# A helical minibinder against a Streptosporangiaceae mRNA interferase

The binder covered a patch of a Streptosporangiaceae mRNA interferase made mostly of loops, with some adjoining strand. This surface offered aromatic and sulfur-containing side chains alongside exposed backbone groups. Structures and outcomes alike were computed, and no binding was measured.

Target sequence: MLELRRGDIVYVFLHGRVGFERNDDHYVNGRPALVIQNDGGNSRRSQTIVATLTGARAYKNKPTQVLVGKEELGAGGKDSVIDCGDILTIDRRRINECMGVWASLSPSTMRAVDAALQKSLALPRTS

Starting binder, 67 residues: DLERAIRKALRNFRRAERSTDPEERAMAMNAARTYTEFILKELGRPVTEENVEALMGELAEEARRQQ

Structure prediction before any mutation:
Amino acid sequence: MLELRRGDIVYVFLHGRVGFERNDDHYVNGRPALVIQNDGGNSRRSQTIVATLTGARAYKNKPTQVLVGKEELGAGGKDSVIDCGDILTIDRRRINECMGVWASLSPSTMRAVDAALQKSLALPRTS
Amino acid sequence: DLERAIRKALRNFRRAERSTDPEERAMAMNAARTYTEFILKELGRPVTEENVEALMGELAEEARRQQ
């Protein structure tokens, strides 16, 4: 069973977006997503919580978006946007375990994600 | 990094060989292909069908030798 930590990038099969025609090699393994659930939940639950990644051209400089450079996403990664306004609870079986954990984001990037999530969920700001 | 990508590719080639489930075999091969492409990029080589197929063949053979 794949061990998940908050900040991990995994590939997920998301079938609920049926108007999305992605038959090329980029999506044969599912879509990249950032694990945002706390690690207590990740270790105990059959579900986790993720924020989806999209290409950098989707960046609109919104406070709920985090731009992530391709250097953090590994070779062949593209500059991407973490959309903290598009978070999903998923069954862990949707995670492509053959791909495993693709990358793990830096603490500084995760602080930006935290701020974006606080904005998205109208939570009080912390330091 | 390159070493991690090689380990993941080899693990997936072994998974594909050992599995009796066609869906698991397909998922493992798709993952192995993706890590093979990563390896080519780390080595500064073009990601072409020819290069991918050739390196996949080499990695699949290496996975068998390590079993």

Each step mutated the working design, the best binder up to that point, and was compared with it.

## The margins and the contact at target Phe13

Step 1 made Ala5Thr in the binder's first helix, where alanine had no steady target contact. In our computational screen, the mutation was predicted to weaken binding greatly. The variant could not be placed reliably on the target, which the contacts did not explain.

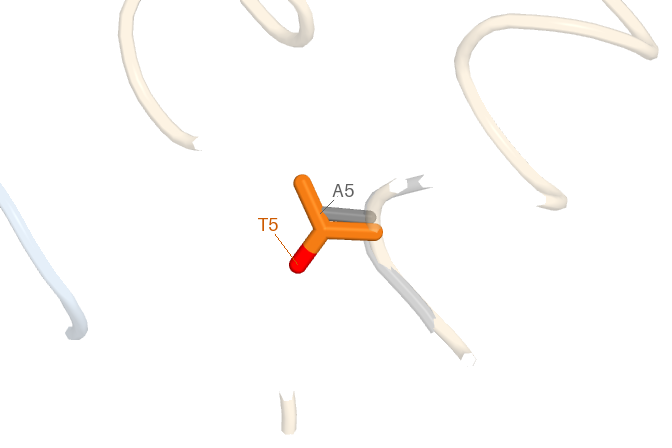
Ala5Thr overlaid on the earlier pose, with the old side chain gray, the new one orange and no target residue (blue in these close-ups) near enough to draw. Throughout, dashed lines are the polar contacts of just the one model drawn; the description keeps to bonds found in a majority of the models.

Step 2 made Glu24His in the second helix, where glutamate grazed target Cys98. Introduced into the binder, it gave a severely compromised predicted affinity. No dependable binding arrangement emerged, and so faint an original contact offered little explanation.

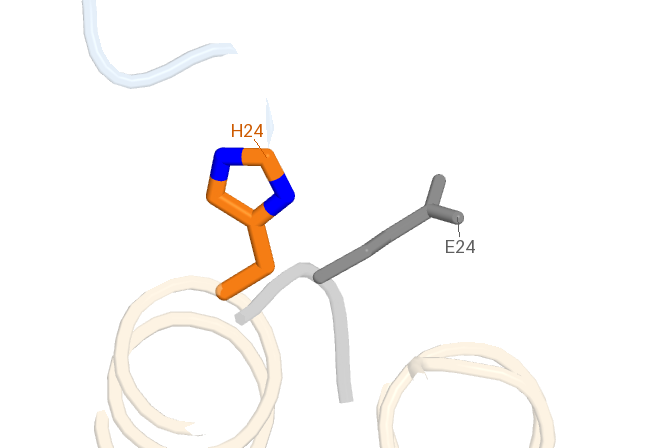
Glu24His, with no target residue close enough to draw.

Step 3 made Met27Glu in the second helix, replacing a side chain that lay against target Phe13, Asn96 and Cys98. In silico, affinity fell far below that of the working design. The binder's placement became uncertain, perhaps because a charged group suited this largely nonpolar spot poorly.

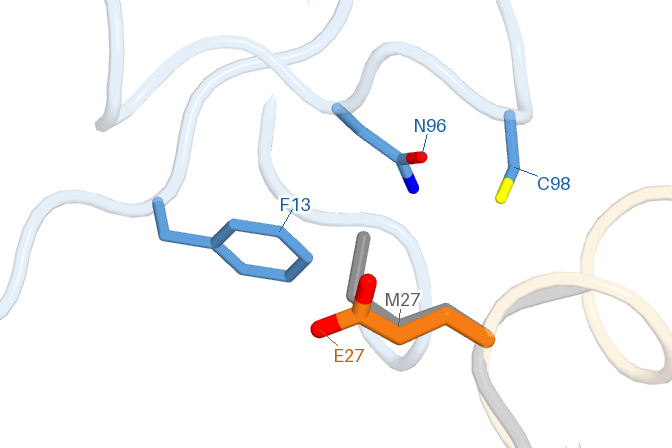
Met27Glu overlaid on the earlier pose, beside target Phe13, Asn96 and Cys98.

## The site around target Met99 and Trp102

Step 4 combined Met27Arg with Tyr35Arg. Met27 had the contacts just described, while Tyr35, in the same helix, hydrogen-bonded to the backbone of target Met99 and rested against Met99 and Trp102. Put simply, the pair was predicted to make the binder stick much less tightly. The complex was poorly defined. Both mutations put charge into hydrophobic contacts, a plausible cost that could not be divided between them.

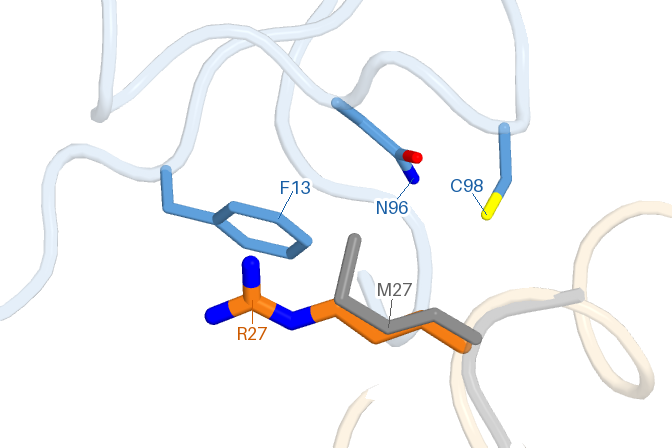
Met27Arg beside target Phe13, Asn96 and Cys98.

Step 5 paired Lys8Gln with Tyr35Asn, changing that tyrosine again along with a first-helix lysine that hydrogen-bonded to the backbone of target Val101. Swapping them in left a far weaker binder in the model. Gln8 only brushed target Met99, Val101 and Trp102, and Asn35 scarcely reached Trp102. The shorter side chains probably gave up too much, since both original hydrogen bonds vanished, although the backbone of binder Ala31 gained one to target Asn29.

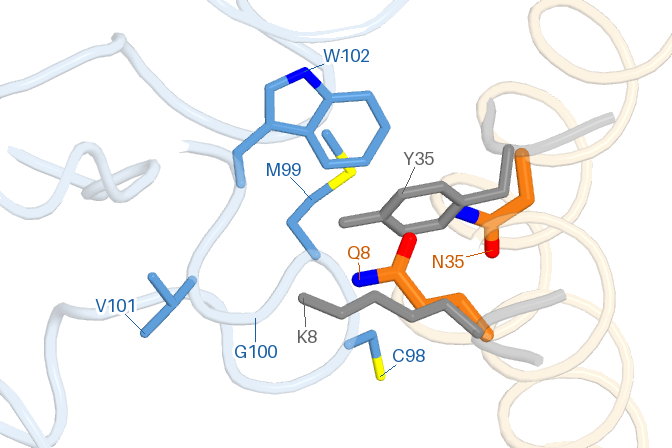
Lys8Gln and Tyr35Asn beside the target stretch from Cys98 to Trp102.

## The loops carrying target Cys98 and Ala75

Step 6 made Arg15Pro in the first helix, where arginine leaned on target Cys98. Our screen predicted much weaker binding. No trustworthy placement was found. Proline lacks both arginine's reach and the backbone NH that a helix uses, so it may have removed the contact and distorted the helix.

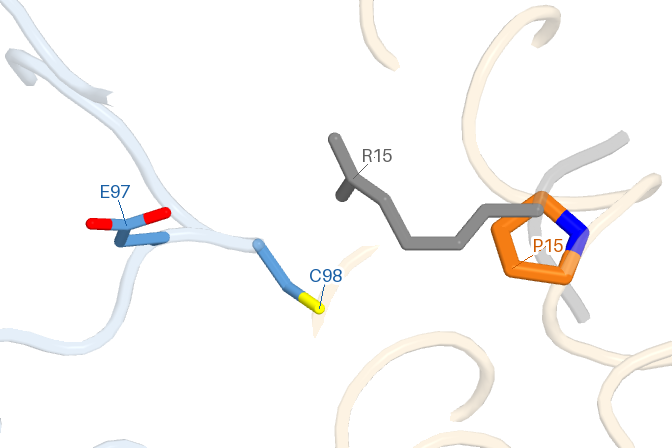
Arg15Pro overlaid on the earlier pose, near target Glu97 and Cys98.

Step 7 made Glu42Val in the second helix, where glutamate lay against target Ala75. With valine introduced, computed affinity was badly compromised. The binder had no well-defined position. Valine's short, branched side chain may have fitted the helix or this contact poorly.

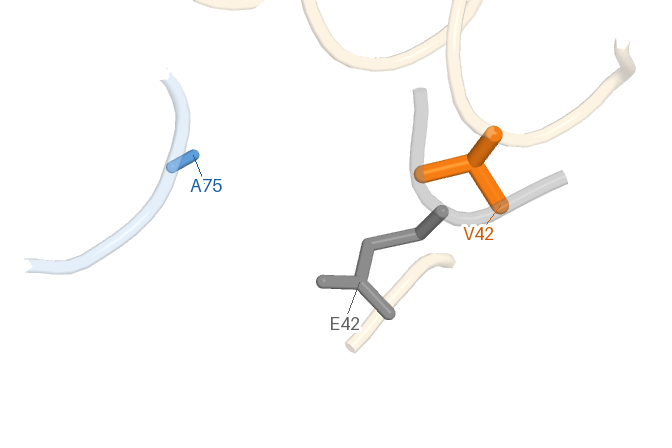
Glu42Val beside target Ala75.

Step 8 made Met27Phe, changing the contact with target Phe13, Asn96 and Cys98. In silico, the variant's affinity declined steeply relative to the working design. Its docking was unreliable. Because a hydrophobic ring fared as badly as charged replacements, the site seemed to favor methionine's slim, flexible shape as well as its nonpolar character.

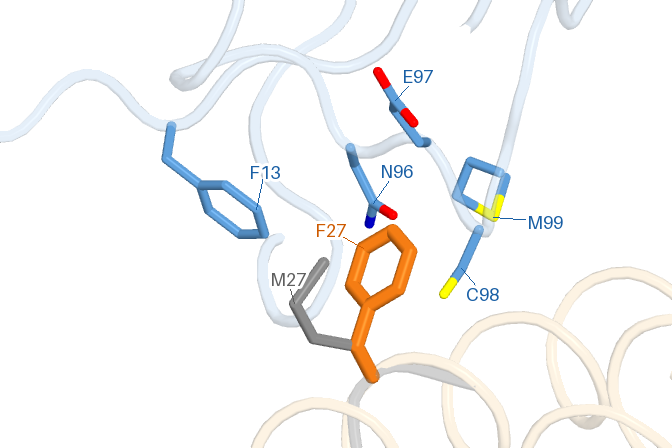
Met27Phe overlaid on the earlier pose, near target Phe13 and Asn96 through Met99.

Step 9 made Ala31His in the second helix, where alanine nestled against target Cys98 and Met99. The mutation was predicted to make the binder hold on far less tightly. No convincing complex formed, probably because a ring needed more room than the methyl group had occupied.

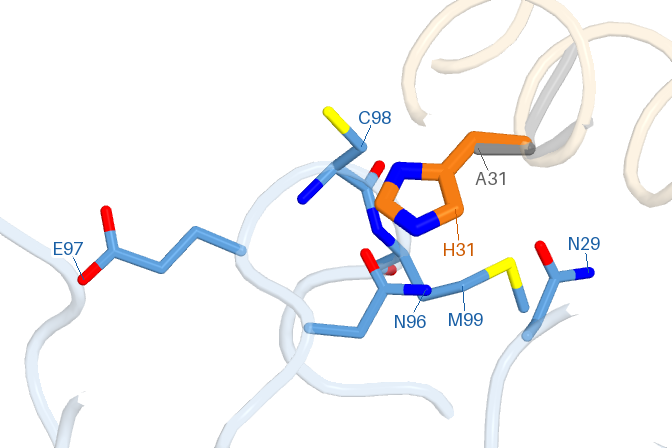
Ala31His overlaid on the earlier pose, near target Asn29 and Asn96 through Met99.

## The target stretch from Cys98 to Trp102

Step 10 combined Ala26Arg and Tyr35Trp in the second helix. Ala26 had no lasting target contact, while Tyr35 touched target Met99 and Trp102 and bonded to the Met99 backbone. Swapping in the pair gave a stronger predicted binder, which became the working design.

Trp35 preserved the tyrosine's interactions, Arg26 made no steady contact, and binder Met27 lost touch with target Asn96. Tryptophan may have offered a broader nonpolar face while still donating a hydrogen bond. Arginine could also have contributed indirectly, and neither mutation was tested alone.

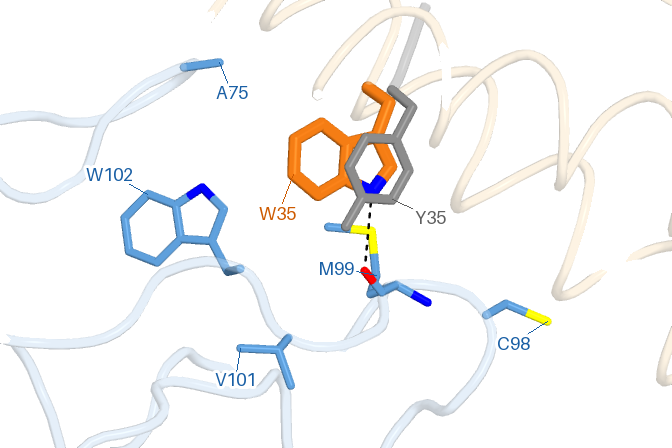
Tyr35Trp among target Ala75, Cys98, Met99, Val101 and Trp102.

Step 11 paired Arg4Val with Lys8Met in the first helix. Both original residues hydrogen-bonded to the backbone of target Val101, and Arg4 also to that of Trp102. The screen predicted a large loss of binding. The binder's position was unresolved, plausibly because neither new side chain could donate those bonds.

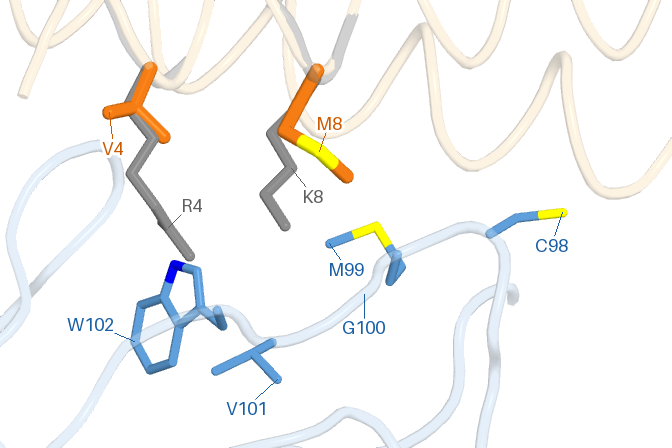
Arg4Val and Lys8Met overlaid on the earlier pose, along target Cys98 through Trp102.

Step 12 combined Ala5Ile and Ala31Tyr. Ala5 now skimmed target Ala75, and Ala31 sat against target Cys98 and Met99. Introduced together, they sharply reduced the modelled affinity. No reliable arrangement was found. Crowding at position 31 would agree with the histidine result, but isoleucine's part remained unknown.

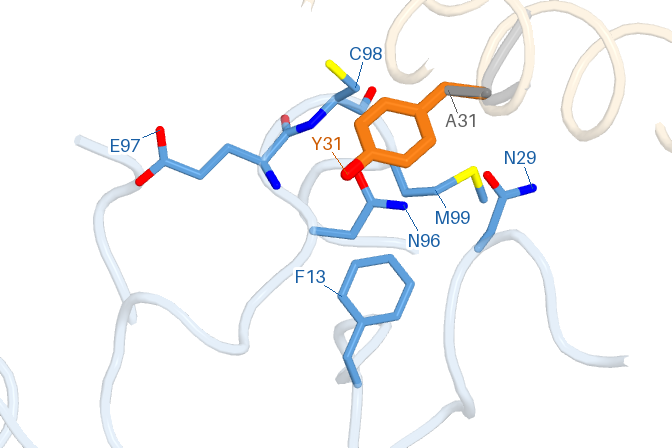
Ala31Tyr overlaid on the earlier pose, near target Phe13, Asn29 and Asn96 through Met99.

## The rim of the interface

Step 13 made Lys41Glu in the second helix, where lysine had no persistent target contact. In silico, affinity improved over the working design, and the mutation was carried forward. Glu41 formed a salt bridge with target Lys78, suggesting that reversing the charge had put a nearby positive group to use.

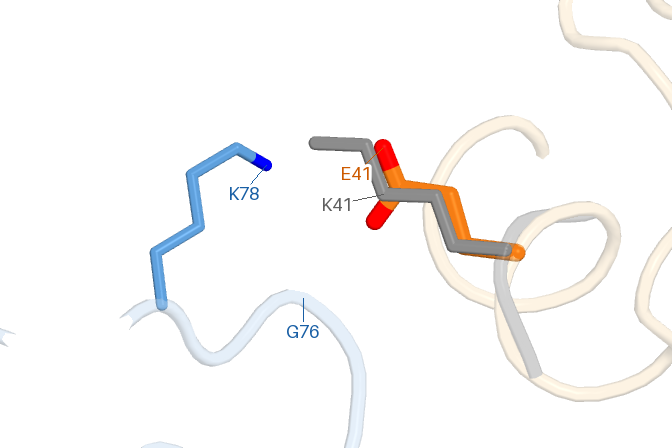
Lys41Glu near target Gly76 and Lys78.

Step 14 made Arg15Tyr, again replacing the arginine against target Cys98. Put simply, the binder was predicted to stick less tightly. Tyr15 made no steady contact, although binder Asp1 gained a hydrogen bond to the backbone of target Ala75. As with proline, losing arginine's flexible reach was a likely cost.

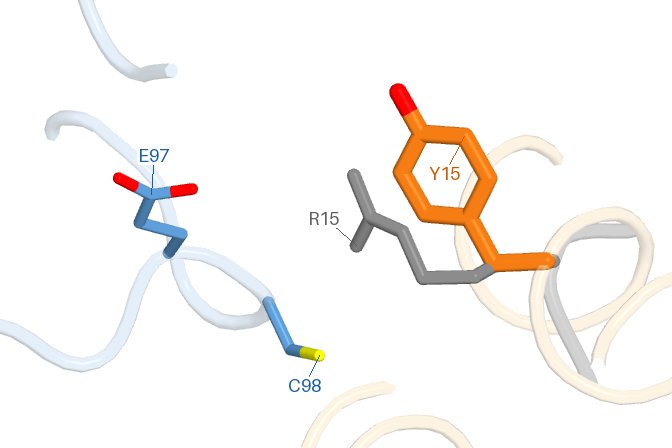
Arg15Tyr near target Glu97 and Cys98.

Step 15 paired Glu23Asp with Glu42Arg in the second helix. Glu23 had no regular target contact, and Glu42 rested on target Ala75. Swapping them in left a binder predicted to be about equally good, and neither was kept. Asp23 remained out of contact, while Arg42 lightly touched target Gly74 and Ala75. Given the valine result, length or helix compatibility may have mattered more than charge at position 42, though the pairing left this uncertain.

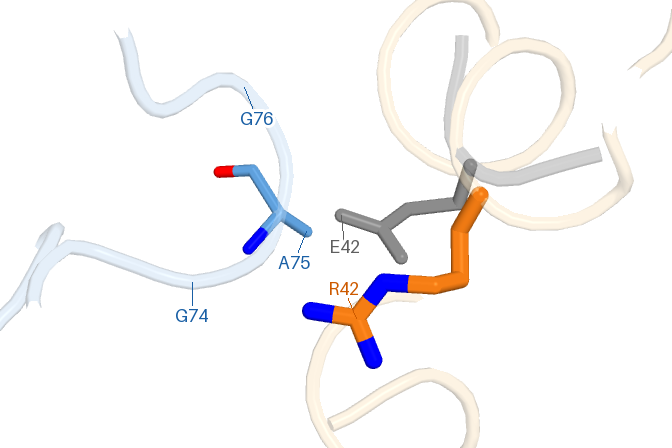
Glu42Arg near target Gly74, Ala75 and Gly76.

Step 16 made Ala5Thr in the current working design, where alanine only grazed target Ala75. Our screen predicted stronger binding, and the mutation was retained. Thr5 settled against Ala75, its extra bulk apparently closing a small gap. The same mutation had fared very poorly in step 1, when Ala5 had no steady contact, so its value seemed to depend on the mutations adopted since.

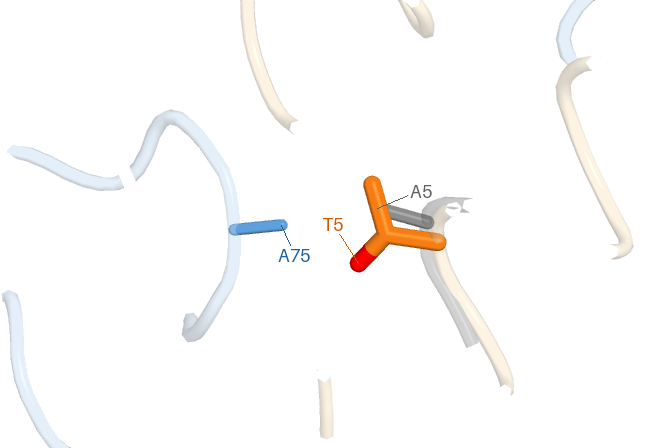
Ala5Thr beside target Ala75.

Step 17 combined Lys8Ile and Asn12Leu in the first helix. Lys8 bonded to the backbone of target Val101, while Asn12 lay against target Cys98 and bonded to its backbone. With both introduced, predicted affinity was heavily compromised. The binder could not be positioned with confidence. As in step 11, nonpolar replacements probably left target backbone groups without partners.

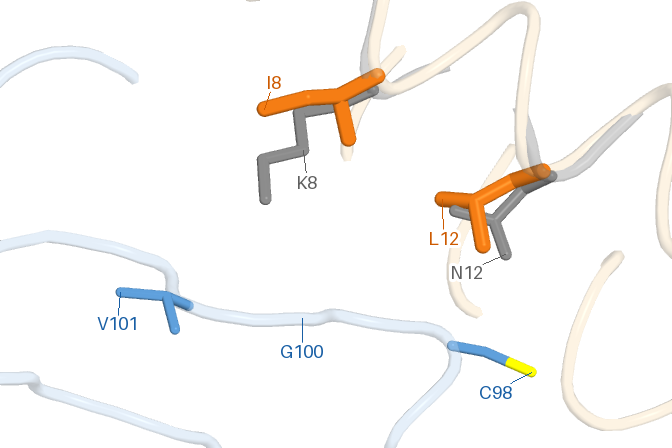
Lys8Ile and Asn12Leu overlaid on the earlier pose, near target Cys98, Gly100 and Val101.

## What this surface asked of a binder

The best design came from step 16 and carried Ala5Thr, Ala26Arg, Tyr35Trp and Lys41Glu. It was predicted to bind far better than the starting binder, through a confidently modelled interface.

Final binder: DLERTIRKALRNFRRAERSTDPEERRMAMNAARTWTEFILEELGRPVTEENVEALMGELAEEARRQQ

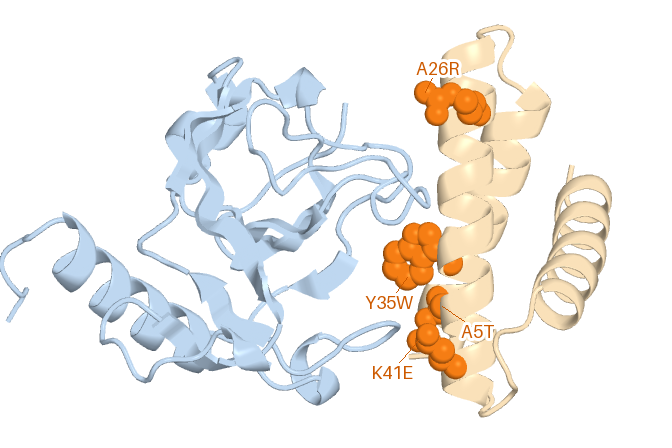
The final complex, with the target pale blue, the binder pale orange and the side chains that differ from the start as orange spheres.

On the binder's first helix, the predictions favored hydrogen-bond donors facing the target backbone from Cys98 to Trp102. Arg4, Lys8 and Asn12 filled this role, although they were only ever mutated in pairs. Arg15 was preferred against target Cys98, and Thr5 against target Ala75 once the other mutations were present.

On the second helix, they favored flexible Met27 against target Phe13, small Ala31 against target Cys98 and Met99, and a large aromatic donor at position 35 against target Met99 and Trp102. Binder Asn30, Thr34 and Phe38 also contacted the target but were never varied. At the rim, a long side chain appeared to suit position 42. Glutamate was favored at 41, though its salt bridge to target Lys78 was not among the final model's steady contacts.

The predictions argued against stripping the first helix of its donors, putting rings at 27 or 31, or placing charge at 27. They also disfavored proline or tyrosine at 15, histidine at 24 and valine at 42, as well as the paired changes that took the aromatic ring from position 35.